# Side-chain substitutions in a minibinder against a Squashvirus tail assembly chaperone

This site on the Squashvirus tail assembly chaperone mixes aromatic and aliphatic side chains with acidic ones, many of them on loops. A binder has to cover the greasy surface while leaving the nearby carboxylates with either water or a polar partner. The starting design, a helical minibinder of 94 residues, meets the site mainly through helices 1 and 4.

Target sequence: MSIFDIVGYTYKAEQYTPEGLIPALATGPGQDFDGWALGDGVDMSVEDNLNELAAAFGVNREDERSFDSDHFPKVILADQVEFGERFVNEHGHYVPLDND

Starting binder sequence: PNFSPENLPLYVSILLLGLYVLRQAIEANADPSLDAVFDEFVRRASERFGISEAVLSGESASSEREERLARAAANIRPVLARQLERYRERLRRQ

Backbone model:
């Protein structure tokens, strides 16, 4: 695992695995959307989907100081994670990162 | 920032629905047309959000919420086009 690898995302004061982020984003007031993971989409990674959302929503992902993680997800890189930190996965469970 | 945070879950839901419809279309037909995929997306979005297809297609004036939905839906078509083309390119390389 490279120190520059994306291992998760922060959103609304919580941290998520890539697989856990999309359900968290889709879960809002009046939303009835589950079971659809962007990572299972047609050749689209979680990053690809976030770039499309950012473009549609007018967010500049290259300048994370220009927005708030309460409003749009920010990236967590492998070198930013303290040992033993847990992330919310696609089932809503807190899981650790895989260790070497 | 040029966005309202309260609308992000809605935009996510719209994008996810569009991508889900595309995946279903590909599974049902190895070469779906963009128009067919987008028409089905509009139909499904109309059913899910309770909003007329005319609003989602940008054909009528509406409330602020309906305007945001129409804009999100309009932004979905280029996304579907790019993903369908990536899928077709993948098939050509097999």
């Amino acid at each position: 695992m490279s120190i520059f690898d994306i291992v998760g995302y922060t959103y609304k004061a919580e941290q998520y695995t890539p697989e856990g982020l999309i359900p968290a984003l889709a879960t809002g007031p009046g939303q009835d959307f589950d079971g659809w993971a962007l990572g299972d989409g047609v050749d689209m990674s979680v990053e690809d989907n976030l770039n499309e959302l950012a473009a549609a929503f007018g967010v500049n992902r290259e300048d994370e100081r220009s927005f708030d993680s309460d409003h749009f997800p920010k990236v967590i890189l492998a070198d930013q994670v303290e040992f033993g930190e847990r992330f919310v996965n696609e089932h809503g469970h807190y899981v650790p990162l895989d260790n070497d | 920032p040029n966005f309202s945070p309260e609308n992000l879950p809605l935009y996510v839901s719209i994008l996810l629905l569009g991508l889900y419809v595309l995946r279903q279309a590909i599974e049902a037909n190895a070469d779906p047309s963009l128009d067919a995929v987008f028409d089905e997306f509009v139909r499904r979005a109309s059913e899910r959000f309770g909003i007329s297809e005319a609003v989602l297609s940008g054909e009528s004036a509406s409330s602020e919420r309906e305007e945001r939905l129409a804009r999100a839906a309009a932004n979905i078509r280029p996304v579907l086009a790019r993903q369908l083309e990536r899928y077709r390119e993948r098939l050509r390389r097999q």

Every structure and binding effect described here is predicted by computation, not measured. Each mutant is built on the baseline, the best design so far, and compared with it. Residues belong to the binder unless assigned to the target.

## Mutant 1: F3T+N75S+V79E

The F3T+N75S+V79E mutant is predicted to bind the target worse. In the baseline, F3 in the N-terminal loop rests on target F57, V59 and H71, while on helix 4, N75 grazes target A56 and V79 lies against target E52. The mutant cannot be placed reliably, but lost aromatic surface and repulsion between glutamates are both plausible costs. The starting design remains the baseline.

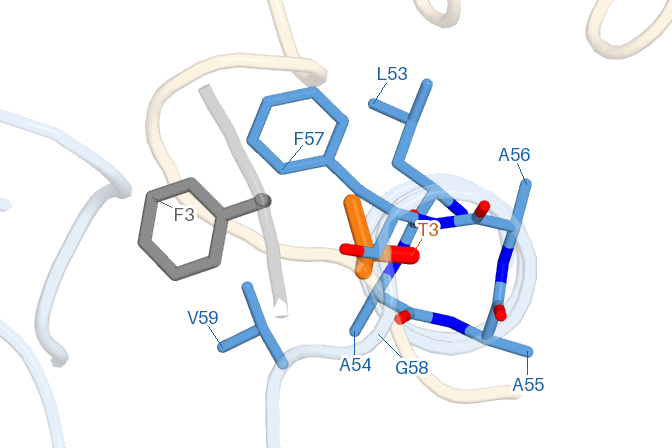
F3T laid onto the baseline pose near target A56, F57 and V59, with the old side chain gray, the new one orange and target residues blue. Dashes in these pictures mark polar contacts in a single prediction; the discussion ignores those that don't recur across predictions.

## Mutant 2: S4V+S13Q

When S4V+S13Q is introduced, the modelled complex is weaker. Loop residue S4 only brushes target F57, whereas S13 on helix 1 hydrogen-bonds to target Q31. Glutamine may be too long to keep that bond, although the new geometry is uncertain. Neither substitution is kept.

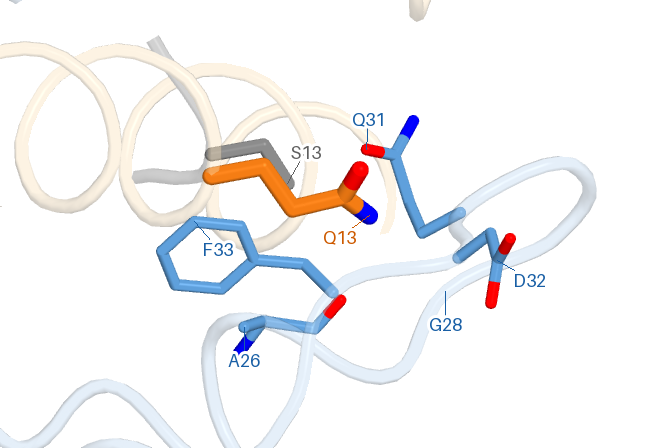
S13Q laid onto the baseline pose beside target A26, Q31 and F33.

## Mutant 3: L16V+E27R+N75A

Compared with the baseline, L16V+E27R+N75A produces tighter predicted binding. On helix 1, L16 contacts target I22 and F33, and the shorter valine keeps only F33. Position 27 has no lasting contact before or after, and A75 gives up the asparagine's faint touch on target A56.

Elsewhere, F3 gains a backbone-to-backbone hydrogen bond with target A56, Y11 gains packing against target L53 and A56, and I26 loosens from target V42. Smaller side chains may let helix 1 settle differently, though no single substitution can be credited. All three enter the baseline.

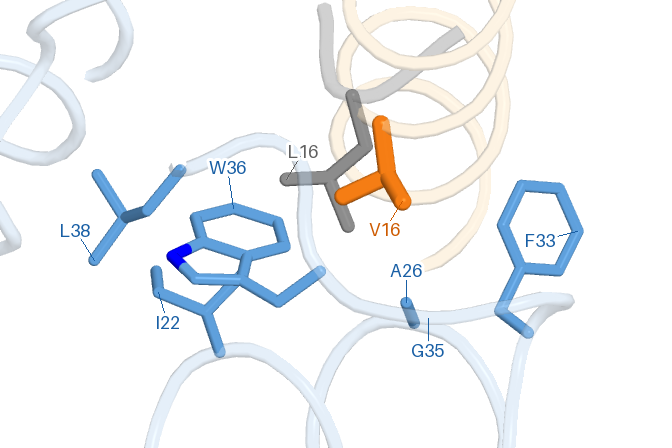
L16V among target I22, A26, F33 and L38.

## Mutant 4: F3S+R86K

F3S+R86K seems to diminish predicted affinity sharply. F3 covers target A56 and F57, while R86 on helix 4 only skims target D43 and D48. No dependable pose emerges. Serine can still offer a backbone hydrogen bond, so the missing ring is a likelier cause. The pair is dropped.

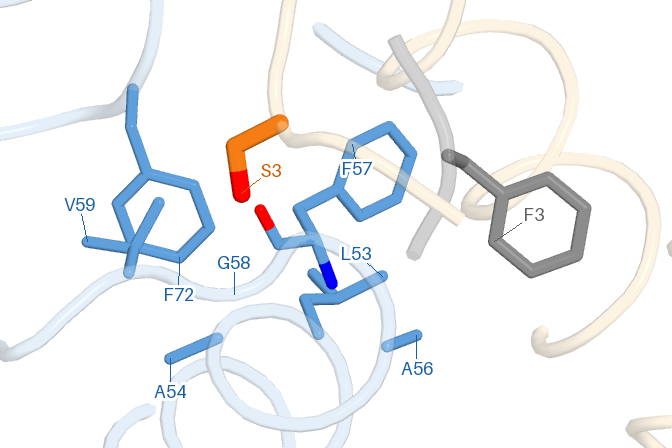
F3S superposed on the baseline pose near target A56, F57 and V59.

## Mutant 5: V16K+L19R+R86K

With V16K+L19R+R86K, the binder is expected to be far poorer than the baseline. V16 and L19, a turn apart on helix 1, meet target F33 and M44 respectively. The new contacts are unresolved, but burying charges against these nonpolar groups would cost hydration, even on an acidic target. R86K again comes with other changes, so its share is unknown. The baseline stands.

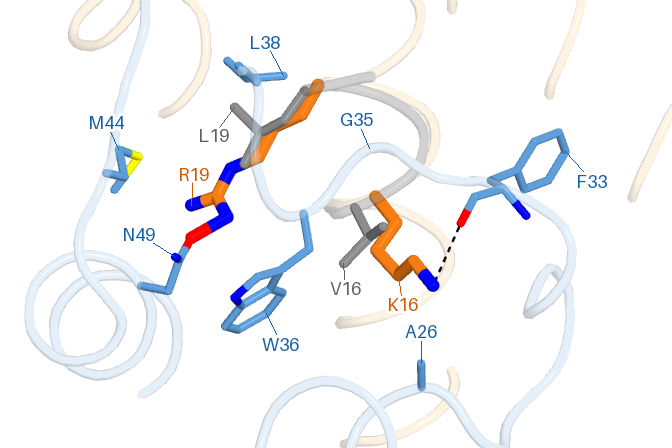
V16K and L19R with target F33, W36, L38 and M44.

## Mutant 6: P1M+Q83S

The P1M+Q83S mutant binds the target worse in the prediction and is set aside. P1 makes only glancing contact with target A56, whereas Q83 on helix 4 leans on target M44. Serine may be too short to reach the methionine, though there is no trustworthy pose to confirm it.

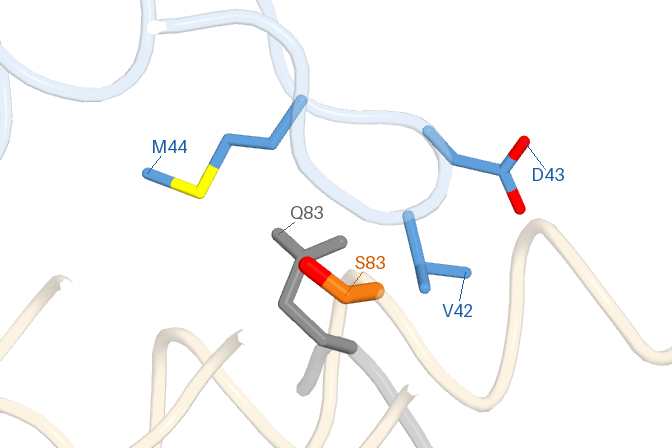
Q83S beside target V42, D43 and M44.

## Mutant 7: L8W+Y11W+Q83Y

When L8W+Y11W+Q83Y is introduced, the computed complex is much weaker. On helix 1, L8 nestles among target Y11, L25, L53 and F57, and the binder's own Y11 covers target L53, A56 and F57. Tryptophans probably overfill this region, and tyrosine may fit poorly against target M44. The mutant has no clear placement and is not kept.

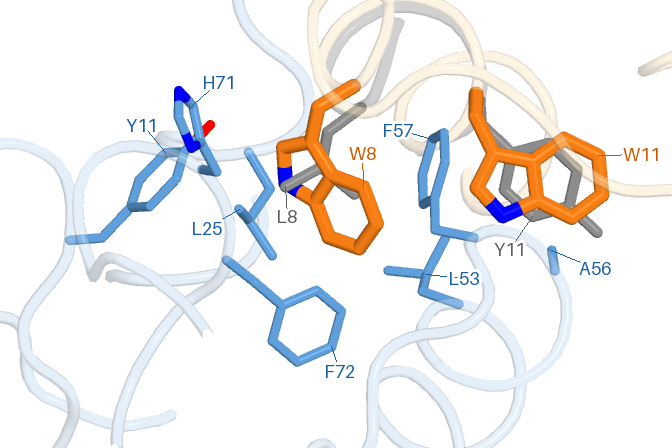
L8W and Y11W with target Y11, L25, L53 and F57.

## Mutant 8: N7L+I26W

Relative to the baseline, N7L+I26W produces looser predicted binding. N7 and I26 lie toward opposite ends of helix 1, just within reach of target F57 and V42 respectively. The added hydrophobic surface yields no well-defined complex, and such marginal contacts do not explain the loss. The baseline is unchanged.

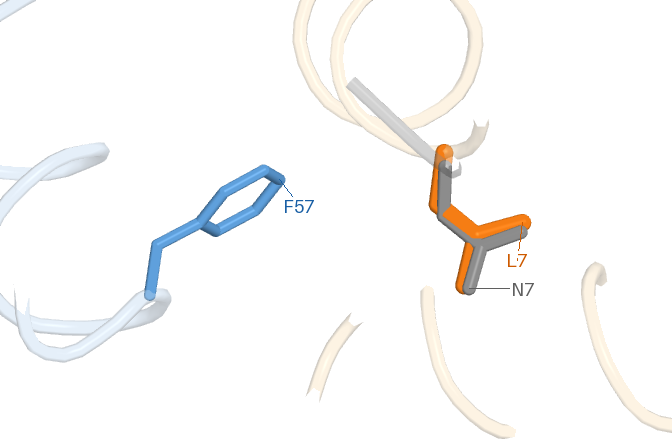
N7L next to target F57.

## Mutant 9: P5A+L17F

P5A+L17F appears to lower computed affinity greatly. P5 sits against target H71 at the start of helix 1, and L17 against target F33. Alanine removes the proline ring and its backbone restraint, while phenylalanine may crowd its aromatic neighbour. With the pose uncertain, either could be responsible, and both are discarded.

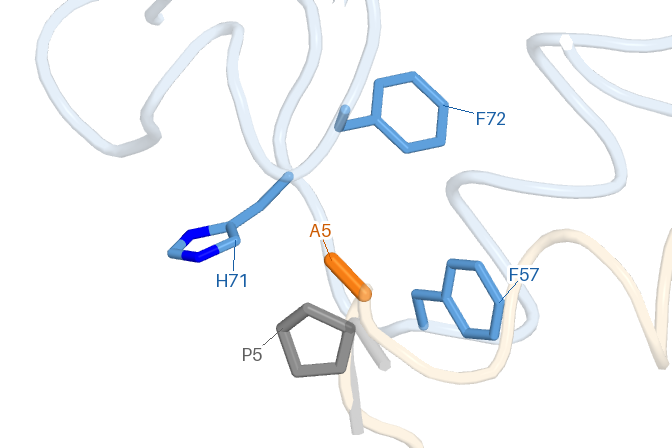
P5A near target F57, H71 and F72.

## Mutant 10: L8K+Y20E

L8K+Y20E is predicted to make a much poorer binder than the baseline, and is not retained. Y20 on helix 1 scarcely reaches target A37, whereas L8 is surrounded by target Y11, L25, L53 and F57. A charge in that hydrophobic cluster is the more obvious liability, though this inference rests on the old contacts alone.

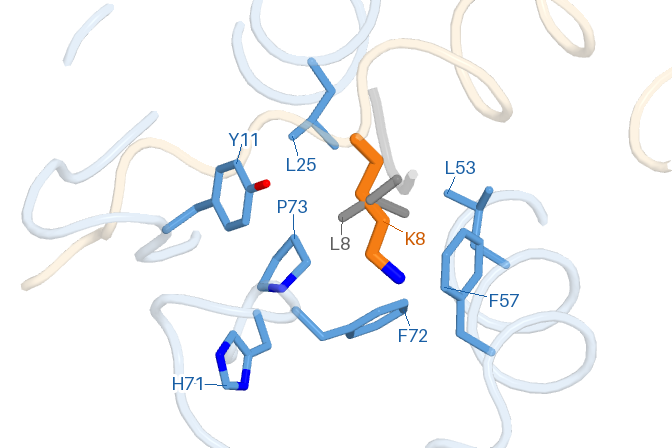
L8K laid onto the baseline pose among target Y11, L25, L53 and F57.

## Mutant 11: S4V+V12L+R23V

The S4V+V12L+R23V mutant is expected to bind the target far worse. V12 on helix 1 fits against target L25, A26 and L53, where leucine may be too large. Farther along the helix, R23V shortens a side chain that lies on target V42, while S4 is peripheral. The mutant's arrangement is undetermined, and the baseline holds.

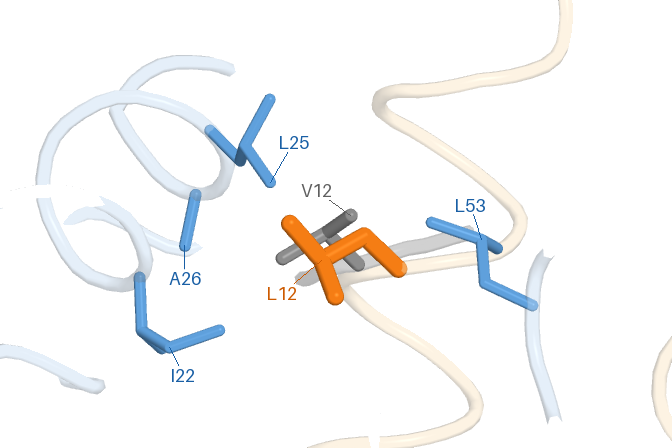
V12L with target I22, L25, A26 and L53.

## Mutant 12: L15G+R65L

When L15G+R65L is introduced, the predicted complex is far weaker. L15 contacts target L53, while R65 on helix 4 has no persistent partner on the target. Glycine removes the side chain and tends to destabilize a helix, so helix 1 itself may suffer. No reliable structure tests this, and neither change is kept.

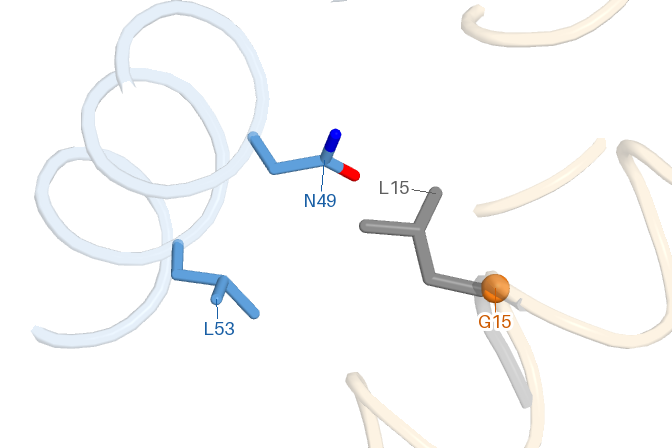
L15G superposed on the baseline pose beside target N49 and L53.

## Mutant 13: P5I+L8K

Against the baseline, P5I+L8K produces much looser modelled binding, and it is rejected. It replaces the proline that meets target H71 and again puts lysine at the position facing target L25, L53 and F57. The new contacts are unknown, but a second large loss with L8K strengthens the suspicion that position 8 needs a nonpolar side chain.

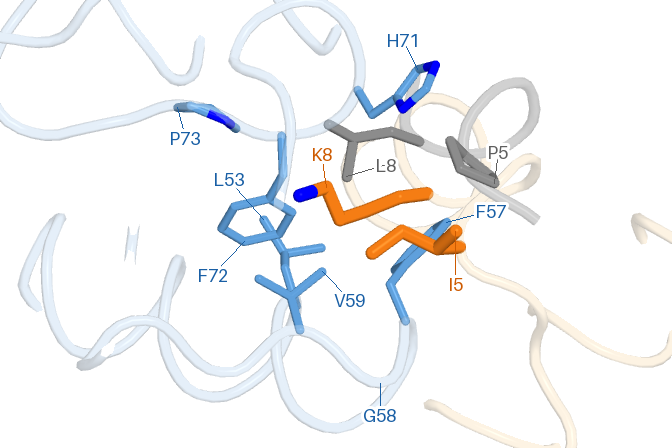
L8K and P5I laid onto the baseline pose near target L53, F57, H71 and F72.

## Mutant 14: V12M+Y20N

V12M+Y20N seems to diminish affinity in the model. Like leucine, methionine exceeds the valine that fits against target L25, A26 and L53, so crowding is again plausible. Y20N also removes a ring near target A37. The mutant settles into no convincing pose, and the baseline stays.

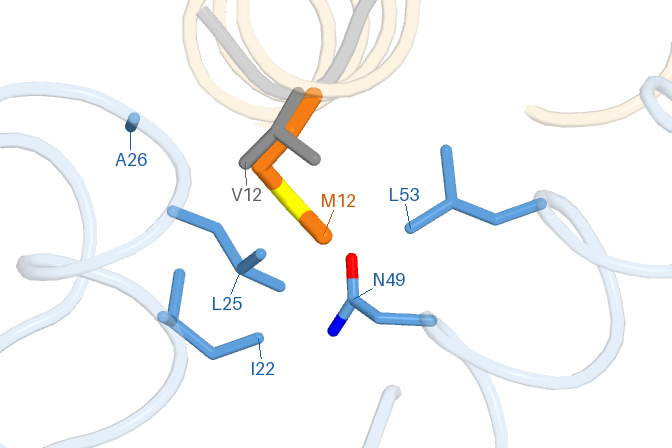
V12M among target L25, A26, N49 and L53.

## Mutant 15: L15A+Q83R

With L15A+Q83R, the binder is predicted to be far better than the baseline. R83 keeps the glutamine's contact with target M44 and adds a hydrogen bond to target N49 and a salt bridge with target E52. Arginine suits this boundary, with an aliphatic stem for the methionine and a charged tip for the polar groups.

The pose shifts, and A15 meets target F57 where L15 met target L53. L8 and P9 gain target H71, and P9 also reaches target K12. F3 loses its bond and packing with target A56, and L8 leaves target Y11. Unlike glycine, alanine may make room while preserving the helix. The two contributions cannot be separated, and both substitutions enter the baseline.

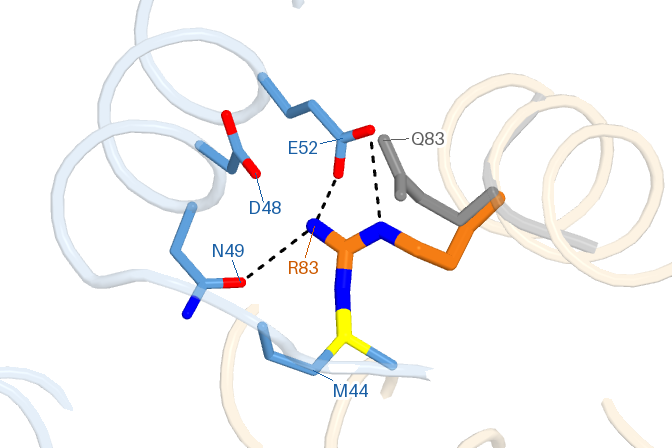
Q83R with target M44, D48, N49 and E52, the old binder laid onto the new pose.

## Mutant 16: R23M+R27E

The R23M+R27E mutant is computed to bind the target better. In the baseline, both arginines form salt bridges with target D40. M23 instead lies against target W36 and D40, and E27, the starting residue restored, makes no steady contact. V79 now presses on target E52, while R83 adds packing with target V42 and a hydrogen bond to the backbone of target L38.

Exposed salt bridges often contribute little because water competes for them, so covering the tryptophan may be worth more. The pair is carried forward.

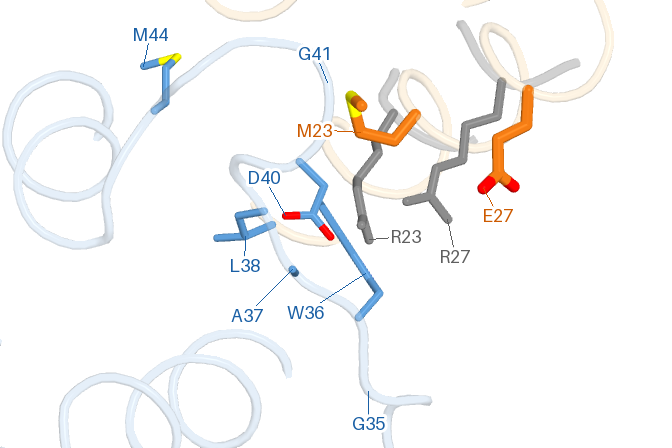
R23M and R27E near target W36, L38 and D40.

## Mutant 17: F3R+R48K

When F3R+R48K is introduced, the complex is predicted to be much weaker. F3 still rests on target F57, and R48 on helix 2 lies along target Q31 and F33. F3R puts charge at an aromatic contact, and lysine lacks the flat guanidinium that can lie over a ring. Either may matter, but the pose is too uncertain to tell. Neither is adopted.

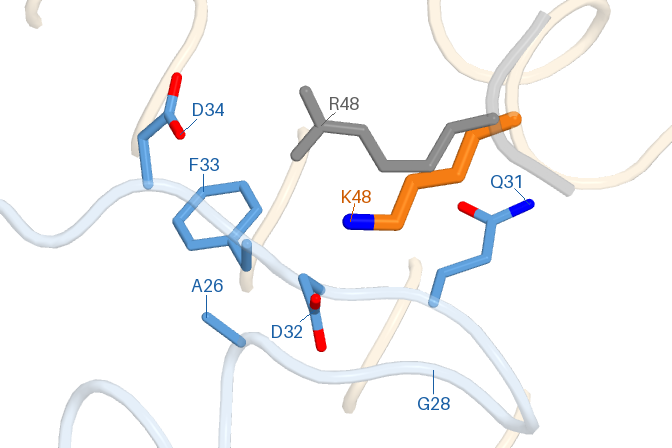
R48K laid onto the baseline pose beside target Q31, D32 and F33.

## Mutant 18: P9L+Y11I+F49V

Compared with the baseline, P9L+Y11I+F49V produces far looser computed binding. P9 meets target K12 and H71, and Y11 meets target F57, so aliphatic replacements may fit less well than these rings. F49 on helix 2 has no stable target contact and could instead support the binder's fold. No firm pose distinguishes these explanations, and the baseline is retained.

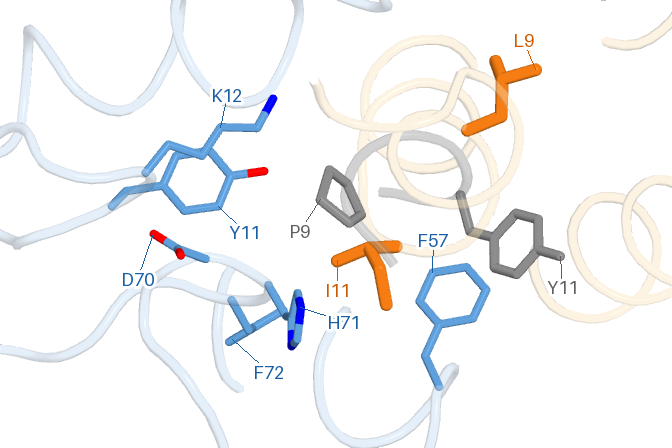
P9L and Y11I superposed on the baseline pose near target K12, F57 and H71.

## Mutant 19: P9S+M23R

P9S+M23R seems to reduce predicted affinity. S9 trades the proline's packing for a hydrogen bond to target K12. R23 leaves target W36, forming a salt bridge with target D40 and a hydrogen bond to the backbone of target A37. P5 swaps packing against target H71 for a bond through its own backbone, and R83 loses target L38 and V42.

The new polar contacts apparently fail to repay the lost packing. This agrees with mutant 16, although neither isolates position 23. The baseline stands.

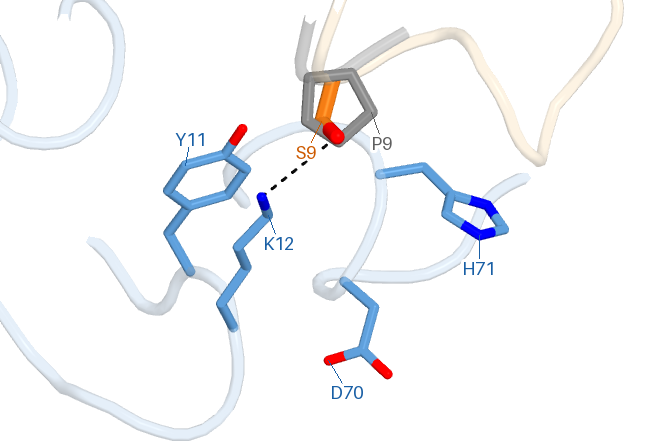
P9S with target Y11, K12, D70 and H71.

## The resulting design

The best design overall is mutant 16, which carries L15A+L16V+R23M+N75A+Q83R relative to the start. It is predicted to bind far better than the starting design, and its interface is modelled with confidence.

Final binder sequence: PNFSPENLPLYVSIAVLGLYVLMQAIEANADPSLDAVFDEFVRRASERFGISEAVLSGESASSEREERLARAAAAIRPVLARRLERYRERLRRQ

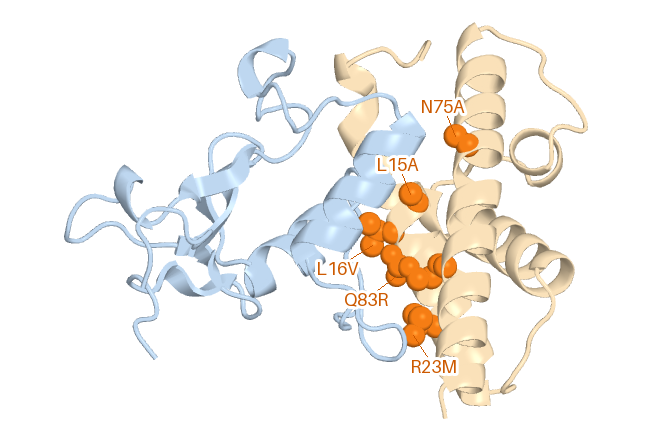
The whole final complex, with the target pale blue, the binder pale orange and side chains that differ from the start as orange spheres.

## What this target wants from a binder

The predictions favor a closely fitted, mostly nonpolar face on helix 1 and its preceding loop. F3, L8, Y11, V12 and A15 gather around target F57, and P5 and P9 meet target H71. Farther along, V16, L19, Y20 and M23 cover the target loop bearing F33, W36 and L38, with R48 flanking target F33. The favored pattern has aromatics at 3 and 11, prolines at 5 and 9, leucine at 8, compact side chains at 12, 15 and 16, and methionine at 23. The small polar S13 bonds to the backbone of target L25.

On helix 4, the predictions favor arginines. R83 combines packing against target V42 and M44 with bonds to target L38, N49 and E52. R86 bonds to the backbone of target V42 and D43, and R90 pairs with target D43.

The changes to avoid, as modelled, are charge at 3, 8, 16 or 19, extra bulk at 8, 11 or 12, glycine within helix 1, and trading packing for polar contacts at the rim. Every mutant combines substitutions, so each of these positional preferences remains an inference.